User: Which surface of Burkholderiaceae sporulation initiation phosphotransferase F does this nanobody cover?
Target: MTKRVLIADDDDDALSCLANLLTGLGHQVAQASSGVQALDVARQFAPEVVILDLGMSPMDGLSAARALRALPEGPAMLLVALTGWGQPQHHAMTQEAGFDIHLVKPVSIDQLGFILSMTQP
Starting nanobody: QVQLVESGGGLVQPRGSLRLSCAASGFTHPIDVSSWYRQAPGKEREMVSTIRISRDRTNYSDSVKGRFTISRDNAKNTVYLHMNSLKPEDTAVYYCNAFDTVRLPWGQGTQVTVSS

A model of the two together, with the target as the first chain:
Amino acid sequence: MTKRVLIADDDDDALSCLANLLTGLGHQVAQASSGVQALDVARQFAPEVVILDLGMSPMDGLSAARALRALPEGPAMLLVALTGWGQPQHHAMTQEAGFDIHLVKPVSIDQLGFILSMTQP
Amino acid sequence: QVQLVESGGGLVQPRGSLRLSCAASGFTHPIDVSSWYRQAPGKEREMVSTIRISRDRTNYSDSVKGRFTISRDNAKNTVYLHMNSLKPEDTAVYYCNAFDTVRLPWGQGTQVTVSS
């Protein structure tokens, strides 16, 4: 069950690692190095799932999420915030920006498999 | 400390109805997603339904669309699966899970058997 997954992180090593993991799970992966690039890629790639790492640029990630939700396909996208934030009060901030899921690093294969299995066109 | 307890399974006739419950306790983070899965003998566990809590958005597998409804009661911290028009192929152990940003715990499962 292949999904179109867009991942965004300005850490090249983290981006490559997550891309390899998702490709190993059988998914089609597009990569972006910033929130701005993520929005550009999303318009062409039409992702079903978008994972935005907020650890290095949370304002860029929050703004990207709002912009993604504004796309015609945006309401159906699964938006995932990947961050080092573990406190419940930070969860509200990502929810208000339009994220569905809040993942605290480190992320396991089981968590990714679950998240990707719940998406429907 | 984190627990999910399913209930409401049983034996039912074809075209009958059941309501499954999944009661959650001990969660210290908000739950992002709750789901129902099922596993028939000799088959892999498959998704039945999900609910994205913050947006109240539901998804269903094609095999249950129009027959099953997932819902939640925040006051009781409980998620339901309303199953209507049951068929023998719906016979399985039904599991719930919840994702709270950190963990993905599963319940113990509840047996649903639809007689032929």

Reply: It covers a hydrophobic patch formed by the target's strand residues L78, I101 and L103 and helix residues F114 and M118, rimmed by polar H91, Q95, D100 and Q111. Numbering is sequential along each chain, with no antibody scheme. Every structure and binding outcome here is computed rather than measured.

User: Should R103G be considered a gain-of-binding mutant?

Reply: No, it is predicted to lose binding. The binder's CDR3 R103 has no stable contact to give up, so contacts don't explain why the mutant cannot be placed reliably.

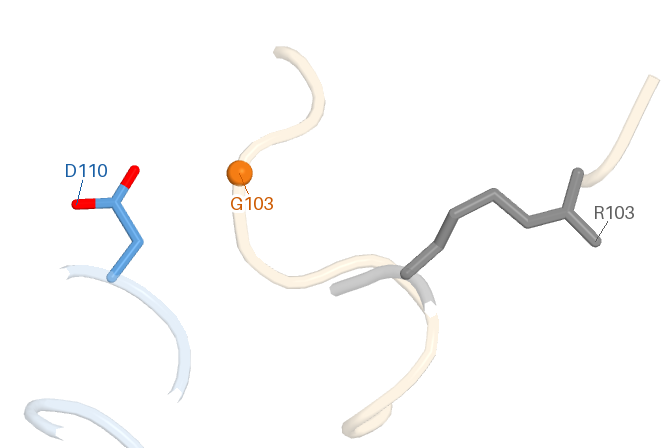
R103G overlaid on the earlier pose near target D110, with the old side chain gray, the new one orange and target residues blue. In every panel, a dashed line is a polar contact in that particular model; only those that persist from model to model count as bonds in the text.

User: Where does F99L/T101R/L104F land relative to the running best?

Reply: Below it, as modelled. The original CDR3 residues touch target I101, H102, L103, Q111 and F114. With all three replaced the pose becomes uncertain, and no single mutation can be blamed.

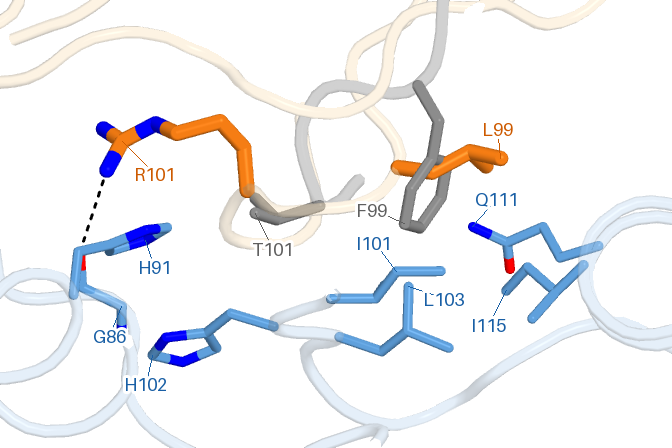
F99L and T101R near target I101, H102 and L103.

User: What's D32W likely to do to binding?

Reply: Likely nothing. In CDR1, the binder's D32 hydrogen-bonds to target H91 and the H102 backbone. Tryptophan gives up those bonds but spreads across target H91, Q95 and D100 through H102, which may compensate. The starting design stays.

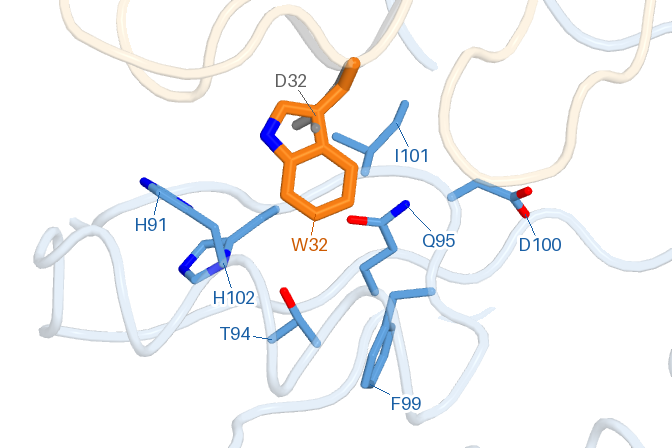
D32W near target H91, Q95 and I101.

User: Explain what T28Y/D32G/N97H does to binding.

Reply: It is predicted to impair binding. Binder T28 only grazes the target, but glycine removes the hydrogen-bonding side chain at 32, and histidine enlarges a residue lying against target F114. No dependable pose emerges, and the effects cannot be separated.

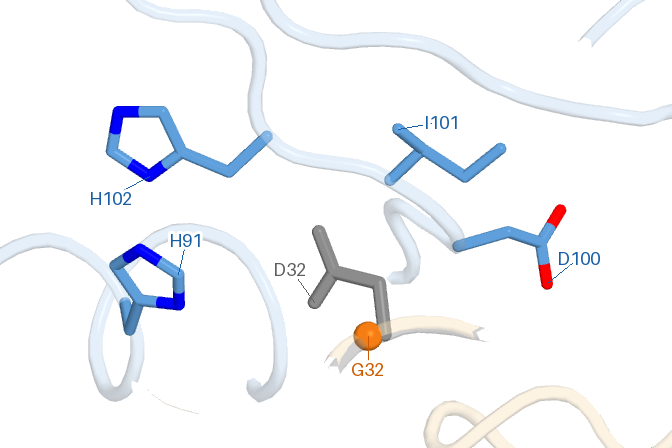
D32G near target H91 and H102.

User: What is the expected binding outcome of T101E?

Reply: Probably improved binding. The binder's threonine rests on target H102. Glutamate keeps that contact, reaches V104, hydrogen-bonds to Q89 and bonds to Q111 through its backbone. The longer reach plausibly outweighs a lost bond between binder D32 and target H91. This becomes the running best.

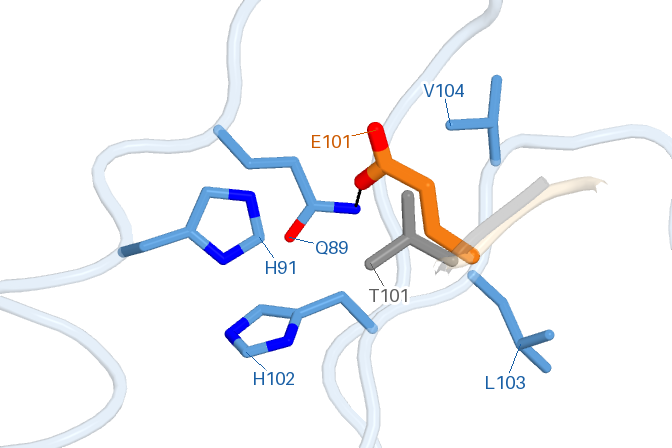
T101E near target Q89, H102 and V104.

User: Is R52L a gain-of-binding mutant?

Reply: Yes, a gain is predicted, and it is carried forward. In CDR2, the binder's R52 forms a salt bridge with target D100 but sits near the like-charged R69. Leucine lies against target L78, D100 and I101. Removing the repulsion and matching those greasy neighbours seem worth more than the bridge.

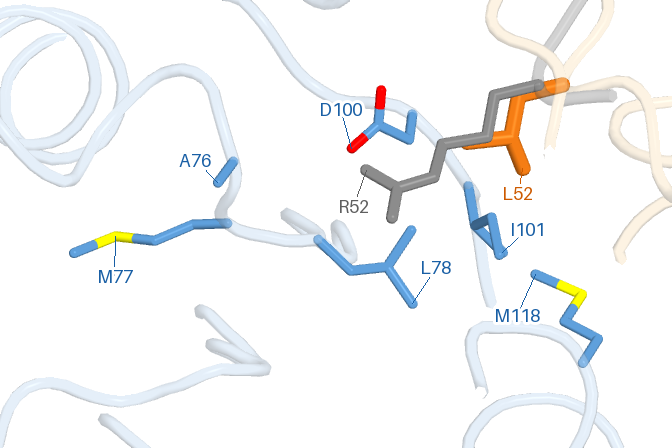
R52L near target L78, D100 and I101.

User: Where does S54A land?

Reply: On par in the predictions, so serine stays. Alanine still touches target Q95, although the backbone hydrogen bond to it disappears. That bond appears dispensable.

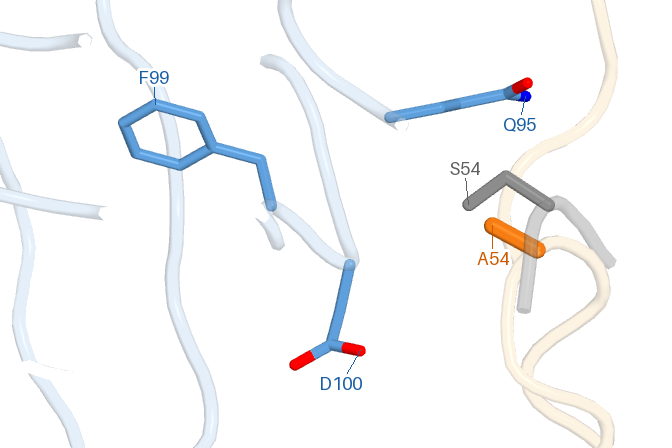
S54A near target Q95 and D100.

User: What's L52N likely to do?

Reply: Likely diminish binding sharply, leaving no credible pose. Asparagine is near leucine in size but polar, which suggests that target L78 and I101 prefer a hydrocarbon partner, something even arginine's long stem partly supplies.

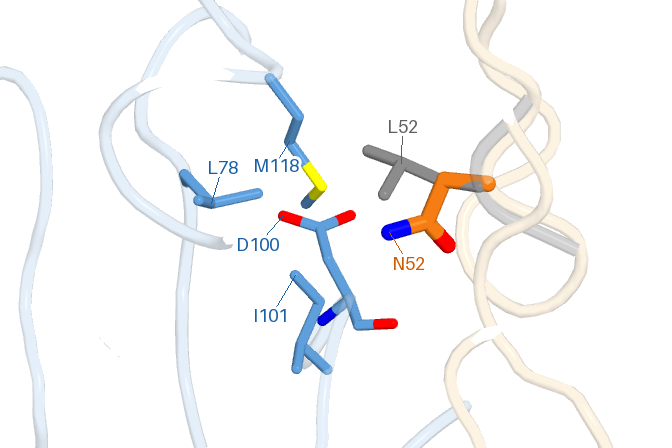
L52N overlaid on the earlier pose near target L78, I101 and M118.

User: Explain what H29F/R103G does.

Reply: It enhances predicted binding, and both mutations are kept. Binder position 29 has no lasting contact before or after, and G103 only brushes target Q111. Elsewhere, binder S54 gains a hydrogen bond to target D100, and R55 bonds to the P75 and M77 backbones. R103G alone fared worse in the starting design, so either its partner or the intervening changes may matter.

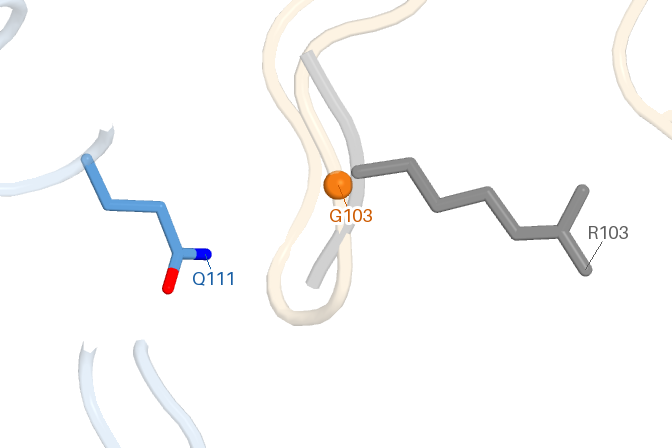
R103G near target Q111.

User: What outcome is expected from the binder's D100L?

Reply: Probably unchanged binding, so it is not kept. This CDR3 aspartate skims target H102 and Q111. Leucine adds a bond to Q111, but through its backbone, so the side chain seems to matter little.

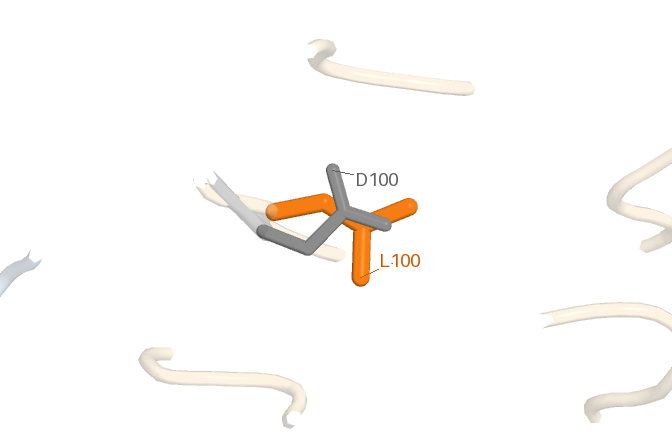
D100L, with no target residue close enough to draw.

User: Should R57I/F99L/G103N count as a gain of binding?

Reply: Yes, by prediction, and it becomes the running best. Binder L99 keeps phenylalanine's hydrophobic partners, target I101, L103, F114 and I115, while positions 57 and 103 stay peripheral. Binder V33, T50 and N97 gain contacts with the same patch, perhaps reflecting a closer fit, but this mutant isolates no single cause.

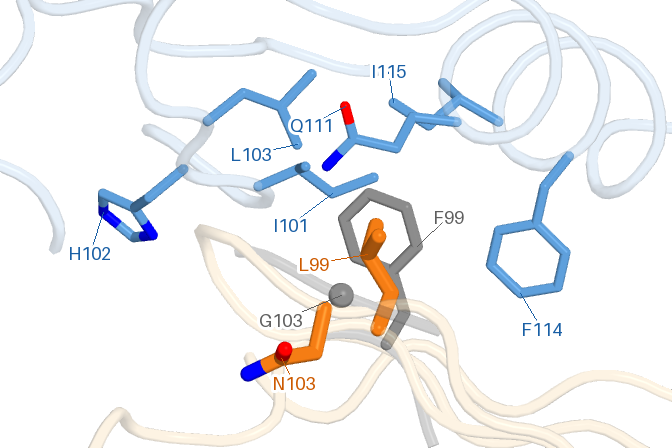
F99L and G103N near target I101, L103, Q111 and F114.

User: Where does N103G land against that?

Reply: Above it, as computed, so glycine is restored. Either residue merely grazes target Q111, but binder D100 now makes a backbone hydrogen bond to it, possibly helped by glycine's flexibility. The preceding gain therefore probably comes from R57I, F99L or both.

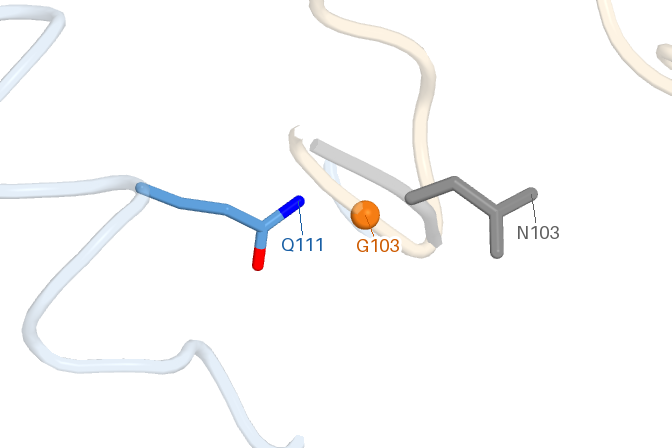
N103G near target Q111.

User: What's N97D/E101N/V102L likely to do?

Reply: Likely diminish binding greatly. Binder position 97 leaves target F114, and position 101 loses its hold on L103 and V104, including a backbone-to-backbone bond. Binder L102 reaches target L103, but the pose shifts, taking V33 and S35 off F114. The blame cannot be apportioned.

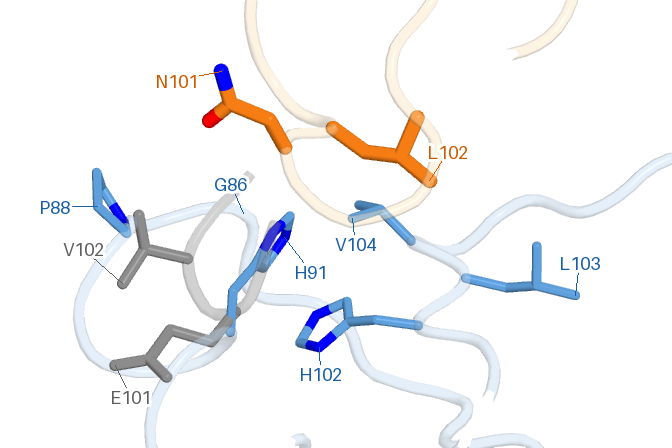
E101N and V102L near target H91, L103 and V104, with the old binder overlaid on the new pose.

User: Explain what P30K/R55E/L104Y does.

Reply: It severely impairs predicted binding, and no trustworthy pose remains. Binder P30 and L104 normally lie against target H91 and F114, while R55 forms a salt bridge with target D100. Glutamate there would face a like charge, though any of the three mutations could contribute.

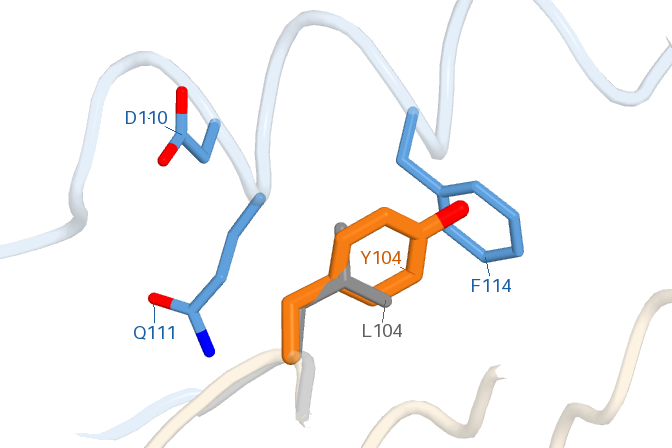
L104Y overlaid on the earlier pose near target D110, Q111 and F114.

User: What is the expected outcome of F29L/D32N?

Reply: Probably much diminished binding. Binder L29 picks up target H91, but N32 trades aspartate's bonds to H91 and the H102 backbone for one to the target D100 backbone. Binder Y37 and L52 also lose target F114 and L78, suggesting a disturbance well beyond CDR1.

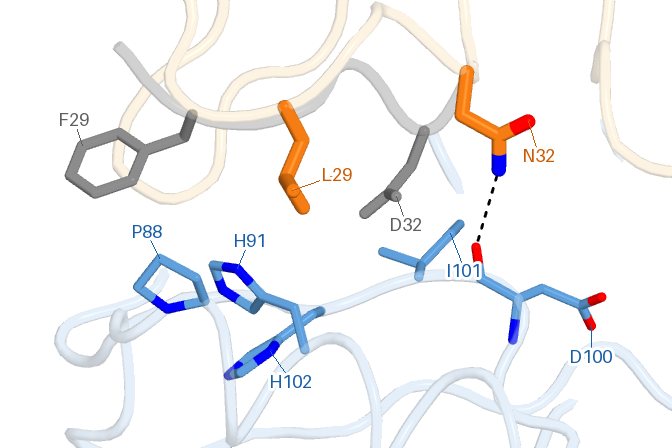
F29L and D32N near target H91, D100 and H102.

User: Is D32N/S35T a gain-of-binding mutant?

Reply: No, it loses binding in the model. Binder T35 touches target F114 as serine does, while N32 again lacks aspartate's hydrogen bonds. That makes D32N a suspect, but it is never tested alone, and tryptophan was tolerated earlier without those bonds.

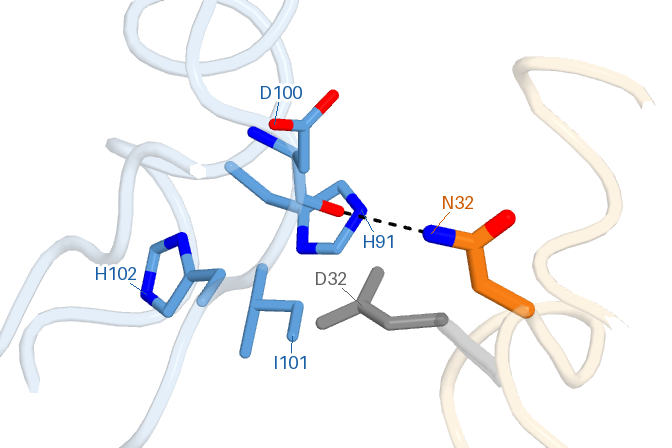
D32N near target H91, D100 and H102.

User: Where does S35N land?

Reply: Far below the running best, by prediction. Asparagine still meets target F114, yet binder P30 and D32 lose their contacts with target H91. A larger side chain here may prop the binder out of position.

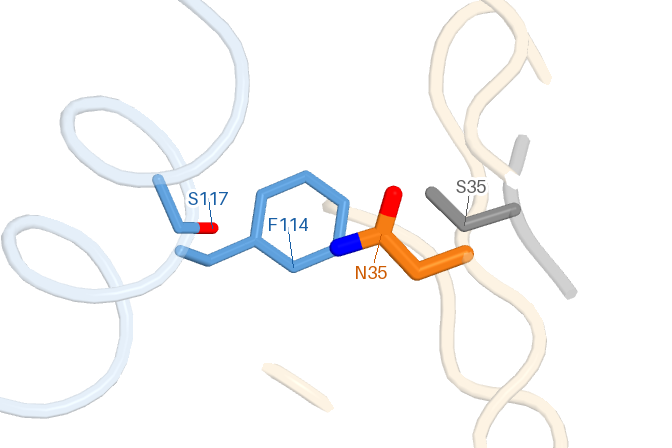
S35N near target F114 and S117.

User: What's E101F likely to do?

Reply: Likely diminish binding heavily. The binder's glutamate lies along target L103 and V104, pairing backbones with V104, whereas phenylalanine only brushes Q111. The pose moves, and contacts with target F114 and L78 are lost. The rigid ring probably fits this strand edge poorly.

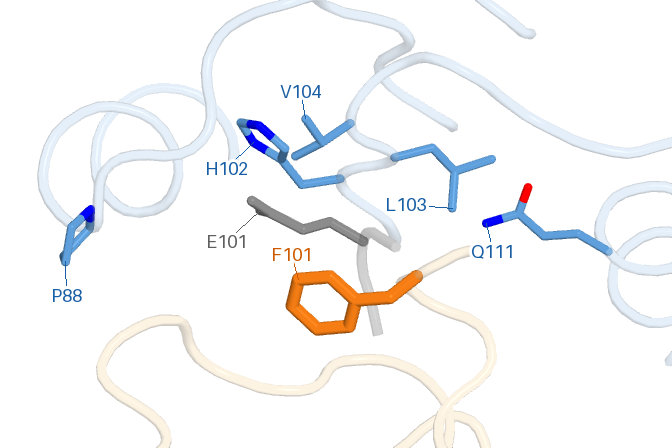
E101F near target L103, V104 and Q111.

User: Which design is best overall?

Reply: The one carrying H29F/R52L/R57I/F99L/T101E/R103G, which is predicted to bind far better than the start, with a confidently modelled interface.
Final nanobody: QVQLVESGGGLVQPRGSLRLSCAASGFTFPIDVSSWYRQAPGKEREMVSTILISRDITNYSDSVKGRFTISRDNAKNTVYLHMNSLKPEDTAVYYCNALDEVGLPWGQGTQVTVSS

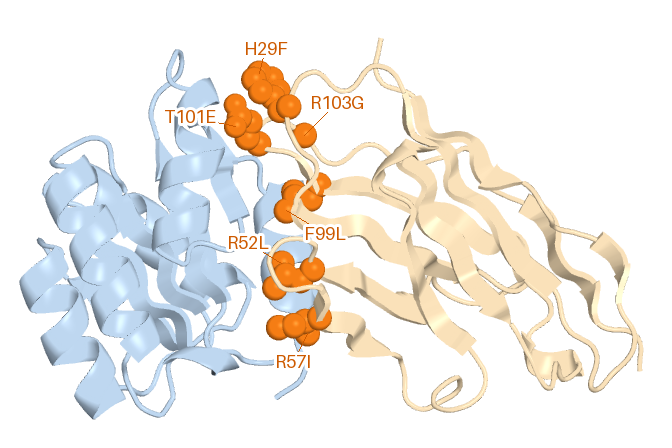
The final complex, with the target pale blue, the binder pale orange and side chains that differ from the start as orange spheres.

User: What does this target want from a binder?

Reply: The predictions favor hydrophobic coverage of target L78, I101, F114, I115 and M118, supplied by binder V33, L52 and L99, with Y37 and L104 also against F114. Beside that ring, they favor a small serine at binder position 35.

At the rim, they favor glutamate at binder 101, lying along target L103 and V104, and glycine over asparagine at 103. The best design also keeps binder D32 bonded to target H91 and R55 paired with target D100, though neither is shown to be essential. Binder positions 54 and 100 tolerate the substitutions tried.

The clearest things to avoid, as predicted, are asparagine at binder 52 or 35 and phenylalanine at 101. Leucine is also favored over arginine at 52, near target R69, even at the cost of a salt bridge.